The target is ribonuclease H from Prevotellaceae, possibly a single domain of it: MSQLVNPPTYRNDTVLPLPPEVRCPSWAVDAACSGNPGPMEYQCIDLQTGEQVFHFGPVMGTNNIGEFLAIVHALALMEKQGIKDKVIYSDSYNAILWVNKKRCKTTLVRNAGTEQLHQVIARAEHWLRTHKITTPIIKWETKKWGEIPADFGRK

The starting antibody Fv, with heavy (HC) and light (LC) chains each numbered sequentially: VH: QVQLVQSGAEVKKPGASVKVSCKASGYTFTKYPMNWVRQAPRQGLEWMGMINPKLGGLRYAQKFKDRVTMTRDTSTSTVYMELSSLRSEDTAVYYCARTMRTPMELQGFDYWGQGTLVTVSS VL: DIVMTQTPLSLSVTPGQPASISCRSSESLFDFRELNSLYWYLHKPGQPPQLLIYLASNRYSGVPDRFSGSGSGTDFTLKISRVEAEDVGVYYCMQKDYPPYTFGGGTKVEIK

All structures here are computed models of binder and target, and all outcomes are predictions drawn from them, not measurements.

The first mutant is LC R33H, in CDR-L1, where the arginine only grazes target Phe56, His73 and Val120. It ranks better than the start and becomes the working design. The histidine rests against target Phe56 and Val120, hydrogen-bonds to Tyr42 and makes a backbone hydrogen bond to Arg123, although LC Phe32 loses its packing against that arginine. A compact polar ring probably fits this partly aromatic site better than a long, charged chain.

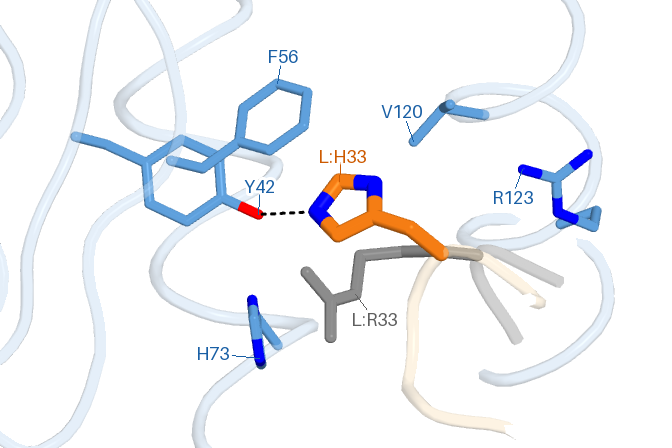
LC R33H near target Tyr42, Phe56, His73, Val120 and Arg123, with the old side chain gray, the new one orange and target residues blue. Only one of the repeated predictions is pictured each time, with dashes for its possible hydrogen bonds; the text goes by what most predictions agree on, which may be fewer bonds.

LC Y98L replaces a CDR-L3 tyrosine that lies against target Gln81. Predicted affinity is essentially unchanged, and the tyrosine stays. Leucine keeps the Gln81 contact, suggesting that an aromatic ring is not required for it. Elsewhere, HC Asn52 loses a hydrogen bond to the backbone of target Gly50, at no evident net cost.

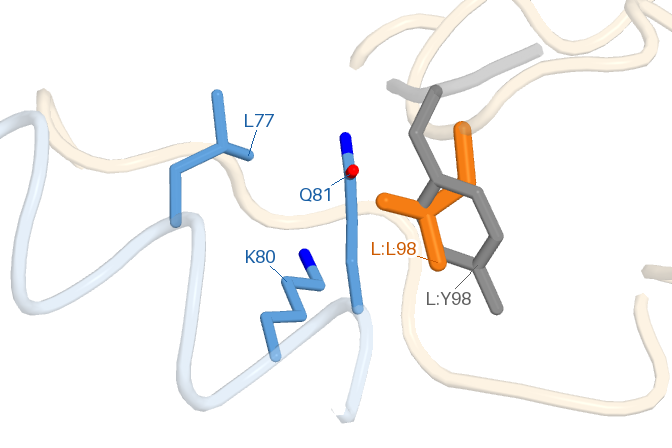
LC Y98L with target Leu77, Lys80 and Gln81.

In CDR-H1, HC P33Q changes a proline that just reaches target Gln52. The mutant ranks level with the working design and is not kept. Glutamine brushes target Glu51 and Gln52, and HC Leu106 gains contact with target Phe54. The new amide finds no hydrogen-bond partner on the target, which may be why it adds nothing.

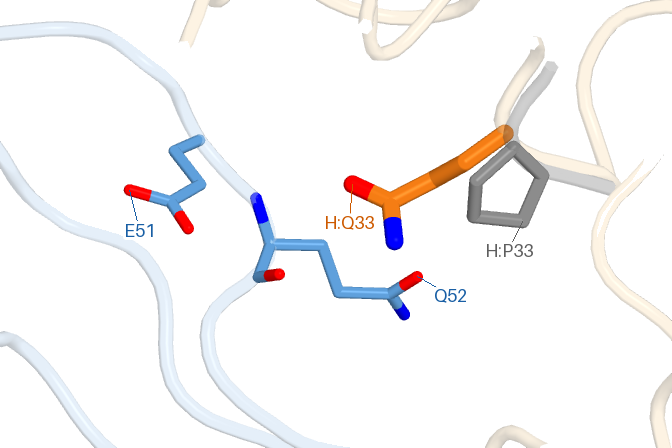
HC P33Q with target Glu51 and Gln52.

HC R59Y substitutes the CDR-H2 arginine that lies along target Glu51 and forms a salt bridge with it. The calculation strongly disfavors this mutant, so arginine is retained. No reliable pose emerges, leaving the tyrosine's contacts unknown. A neutral ring cannot supply a countercharge for the glutamate, and loss of that pairing is the likely cause.

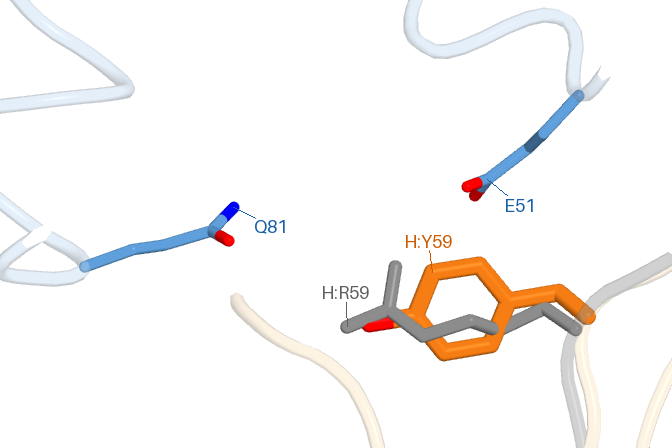
HC R59Y laid onto the earlier design's pose, with target Glu51 and Gln81.

LC E34W alters a CDR-L1 glutamate that sits against target Arg123 in a salt bridge. The mutant is predicted to bind about as well as the working design, which stays as it is. Tryptophan still lies against Arg123, without the charge pairing. Either its broad ring makes up for the salt bridge, or that bridge contributes little in the first place.

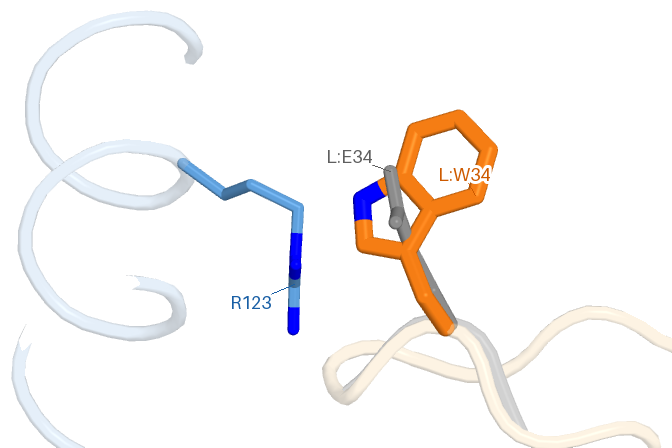
LC E34W with target Arg123.

HC P33L puts leucine in place of the CDR-H1 proline at the edge of target Gln52. Predicted affinity decreases sharply, and the substitution is dropped. Leucine makes the same marginal contact, so the contacts do not explain the loss. Since glutamine is tolerated here, the trouble may be how a branched side chain fits among the binder's own loops.

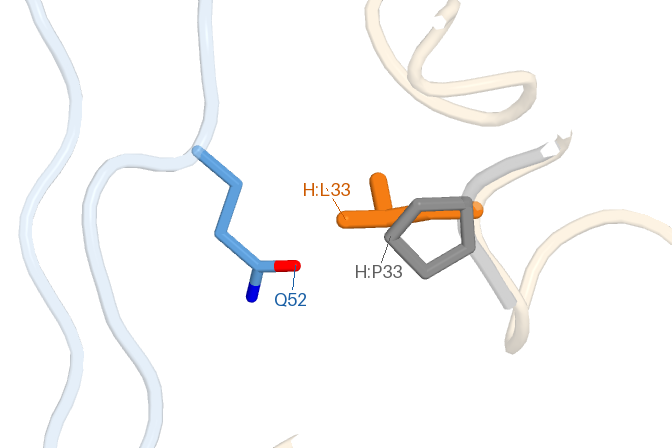
HC P33L with target Gln52.

LC F30V shrinks a CDR-L1 residue whose contact is a backbone hydrogen bond to target Lys80. The substitution is predicted to stabilize the complex and joins LC R33H in the working design. Valine keeps that bond and adds no contact, so the gain has no visible source at the interface. Possibly a small, β-branched side chain better supports the loop's bound shape.

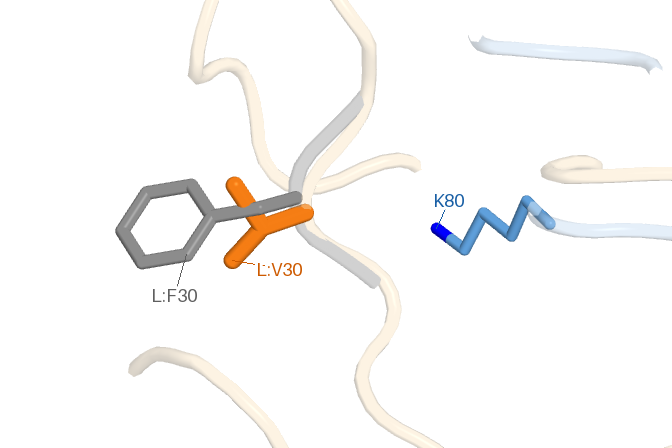
LC F30V with target Lys80.

In CDR-H3, HC R101W replaces an arginine that leans on target His55 and hydrogen-bonds to it. This mutant ranks worse and is set aside. Tryptophan preserves both interactions and also reaches target Pro58. HC Met104 gains a main-chain hydrogen bond with target Gly57, while HC Met50 loses contact with target Glu51. Added contacts need not mean improvement: the arginine's charge or flexibility may be worth more than the extra surface.

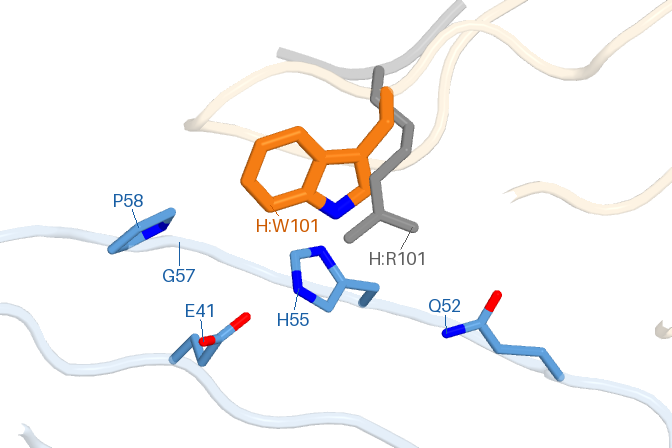
HC R101W with target Glu41, Gln52, His55, Gly57 and Pro58.

LC E34G removes the CDR-L1 side chain that rests on target Arg123 and pairs with its charge. Predicted affinity increases, and the substitution is carried forward. Glycine itself scarcely meets Arg123, but LC Asp31 gains a backbone hydrogen bond to it. HC Met104 also settles against target Phe56 and Gln116, while HC Met50 loses its contact with target Glu51. The extra room or backbone freedom probably lets the loops seat differently. Together with the tryptophan mutant, this suggests that the salt bridge is dispensable.

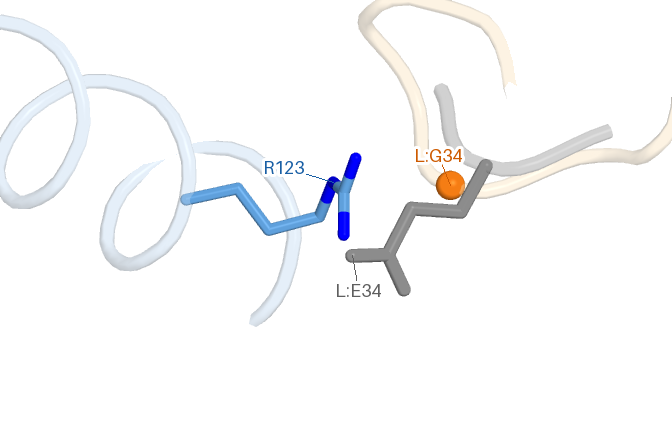
LC E34G with target Arg123.

LC Y98L is now made in the updated working design, where the tyrosine contacts both target Lys80 and Gln81. The calculation shows no real preference, and tyrosine remains. Leucine covers the same two residues, though target Lys80 loses its hydrogen bond with the LC Ser28 backbone and its packing with LC Asp97. A sizeable nonpolar side chain again seems an adequate stand-in for the ring.

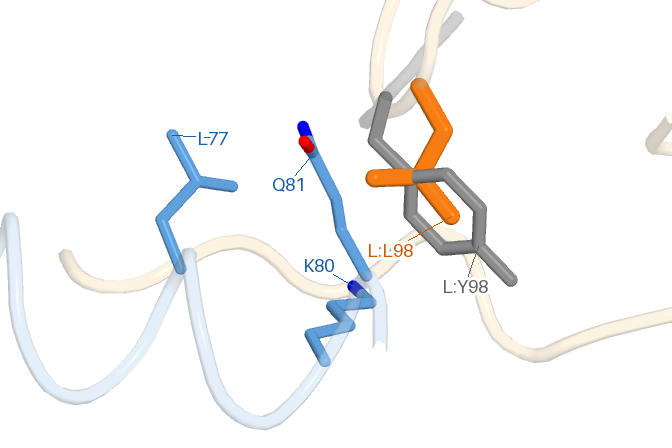
LC Y98L with target Leu77, Lys80 and Gln81.

LC Y98H exchanges the same tyrosine, against target Lys80 and Gln81, for a smaller, more polar ring. The mutant is predicted to bind worse and is not adopted. Histidine keeps the contact with Gln81 but not with Lys80. Tyrosine and leucine both maintain it, so this position probably benefits from nonpolar surface against the lysine's hydrocarbon stem.

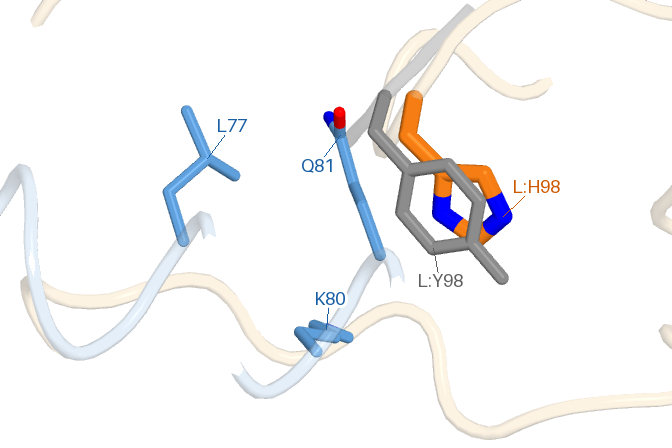
LC Y98H with target Leu77, Lys80 and Gln81.

LC S28K changes a CDR-L1 serine whose backbone hydrogen-bonds to target Lys80. The substitution is predicted to destabilize the complex, so serine stays. The hydrogen bond disappears, leaving only a glancing contact. Packing is also lost between LC Asp97 and target Lys80, and between HC Arg101 and target His55. Repulsion between the two lysines is a plausible cause.

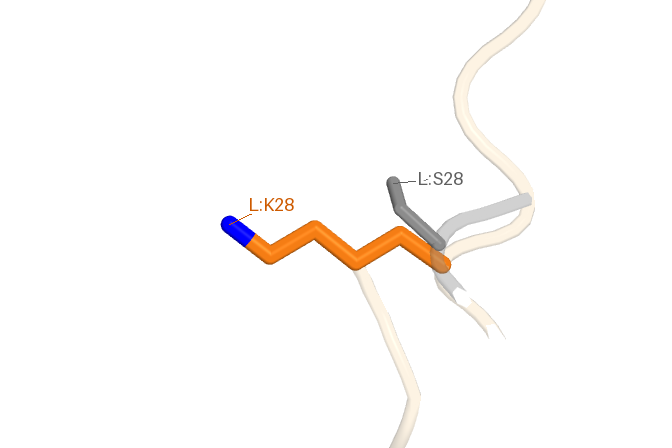
LC S28K, with no target residue close enough to be drawn.

HC P103F replaces a CDR-H3 proline that shares a main-chain hydrogen bond with target Gly57. It is disfavored by the calculation, and proline is kept. Phenylalanine only skims target Gly57, Pro58 and Val59, the hydrogen bond is gone, and HC Arg101 no longer lies snugly against target His55. The bulky ring likely keeps the two backbones from approaching closely.

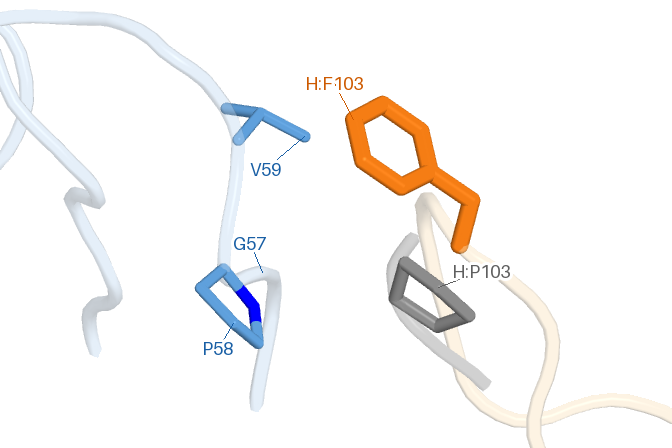
HC P103F with target Gly57, Pro58 and Val59.

LC F32K puts lysine in place of the CDR-L1 phenylalanine that nestles among the target's helical residues Val72, His73, Ala76 and Ala124 and makes a backbone hydrogen bond to Arg123. The mutant ranks far worse and is discarded. Its complex cannot be modeled with confidence, so no new contacts can be assigned. Presumably this largely nonpolar pocket both misses the ring and resists burying a charge.

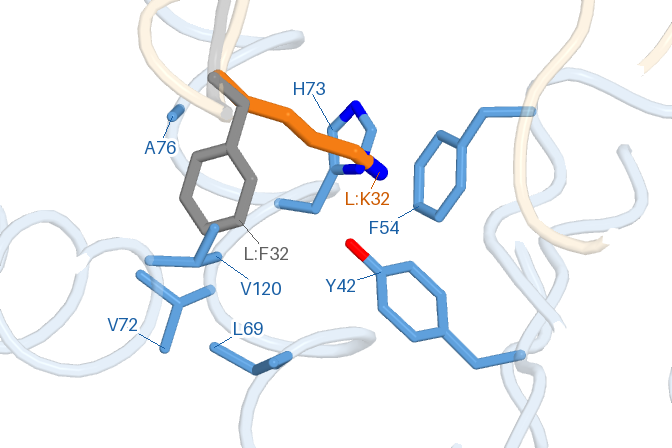
LC F32K laid onto the earlier design's pose, with target Tyr42, Phe54, Leu69, Val72, His73, Ala76 and Val120.

HC P33H places an imidazole at the CDR-H1 position where proline lightly touches target Gln52. Predicted affinity decreases, and the working design is unchanged. Histidine engages Gln52 no more closely, while target His55 loses its hydrogen bond to HC Arg101 and its packing with both HC Arg101 and HC Leu106. The effect appears indirect: a ring here, like leucine's branch, may crowd CDR-H3 where flexible glutamine can adapt.

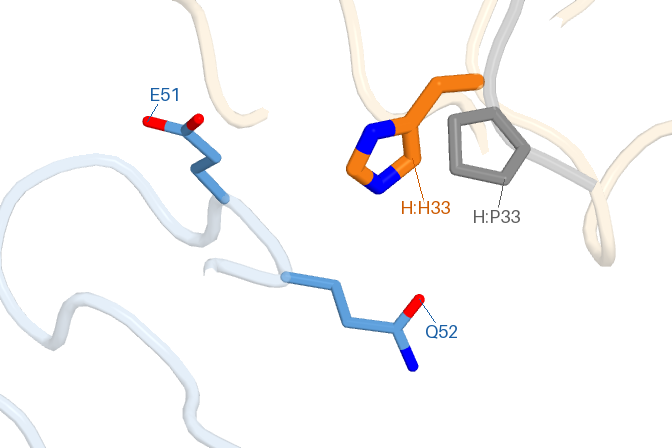
HC P33H with target Glu51 and Gln52.

HC E105G strips the side chain from a CDR-H3 glutamate in faint contact with target His55. The calculation favors this mutant, and it becomes the working design. Glycine only brushes target His55 and Phe56, and the gains lie elsewhere. HC Met50 meets target Glu51, HC Asn52 hydrogen-bonds to the backbone of target Gly50, and HC Leu106 rests against target Gln52. Shedding a little-used charge and freeing the backbone may let the heavy chain settle more closely.

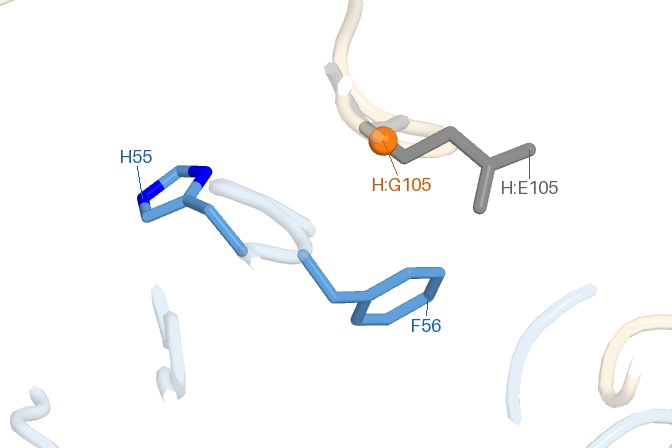
HC E105G with target His55 and Phe56.

HC P103E introduces an acid at the CDR-H3 proline whose backbone bonds to that of target Gly57. The ranking hardly moves, so proline stays. Glutamate preserves the hydrogen bond and adds contact with target Val59. Set beside the phenylalanine mutant, this suggests that keeping the backbone bond matters more than proline itself.

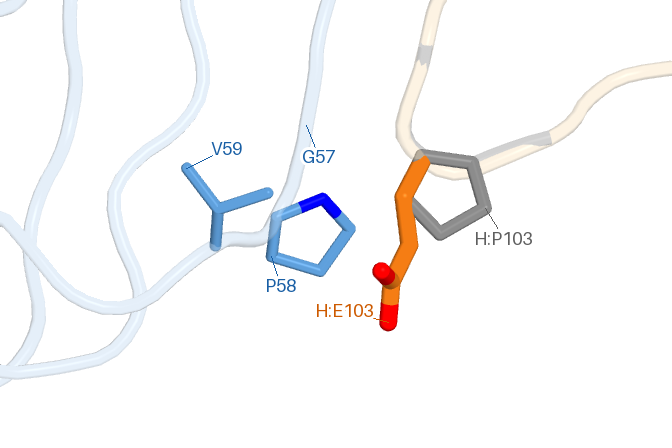
HC P103E with target Gly57, Pro58 and Val59.

The best design overall carries LC F30V, LC R33H, LC E34G and HC E105G. It ranks far better than the start, and its interface is modeled with confidence.

Its sequence: VH: QVQLVQSGAEVKKPGASVKVSCKASGYTFTKYPMNWVRQAPRQGLEWMGMINPKLGGLRYAQKFKDRVTMTRDTSTSTVYMELSSLRSEDTAVYYCARTMRTPMGLQGFDYWGQGTLVTVSS VL: DIVMTQTPLSLSVTPGQPASISCRSSESLVDFHGLNSLYWYLHKPGQPPQLLIYLASNRYSGVPDRFSGSGSGTDFTLKISRVEAEDVGVYYCMQKDYPPYTFGGGTKVEIK

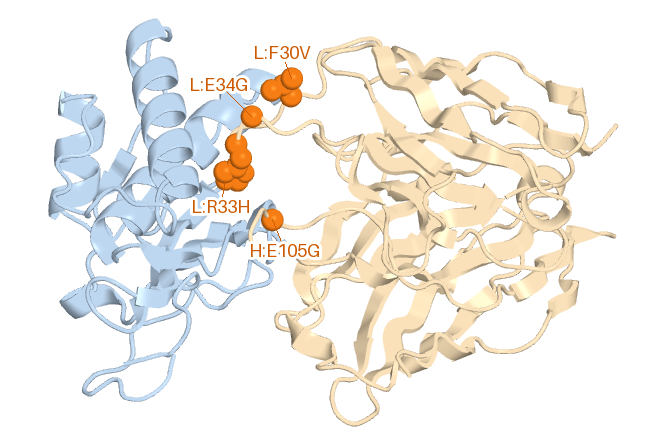
The final complex, with the target pale blue, the binder pale orange and the side chains that differ from the start as orange spheres.

On this target, the predictions favor a CDR-L1 built around two rings. LC Phe32 fills the largely nonpolar pocket formed by target Leu69, Val72, His73, Ala76 and Ala124, while LC His33 combines a hydrogen bond to target Tyr42 with packing against Phe56 and Val120. The loop's backbone holds target Lys80 and Arg123, and small residues are preferred around the rings: LC Ser28, Val30 and Gly34. In CDR-L3, LC Asp97 pairs with target Lys80, and LC position 98 does equally well with tyrosine or leucine.

In the heavy chain, the predictions favor HC Arg59 opposite target Glu51, HC Arg101 at target His55, and a residue at HC position 103 that preserves the backbone bond to target Gly57. HC Met50, Leu55, Met104 and Leu106 supply nonpolar packing, and glycine is preferred to glutamate at HC position 105.

The largest predicted penalties come from replacing HC Arg59 with tyrosine, LC Phe32 with lysine, or HC Pro33 with leucine. Also disfavored are bulky aromatics at HC positions 101 and 103, histidine at HC position 33 or LC position 98, and lysine at LC position 28.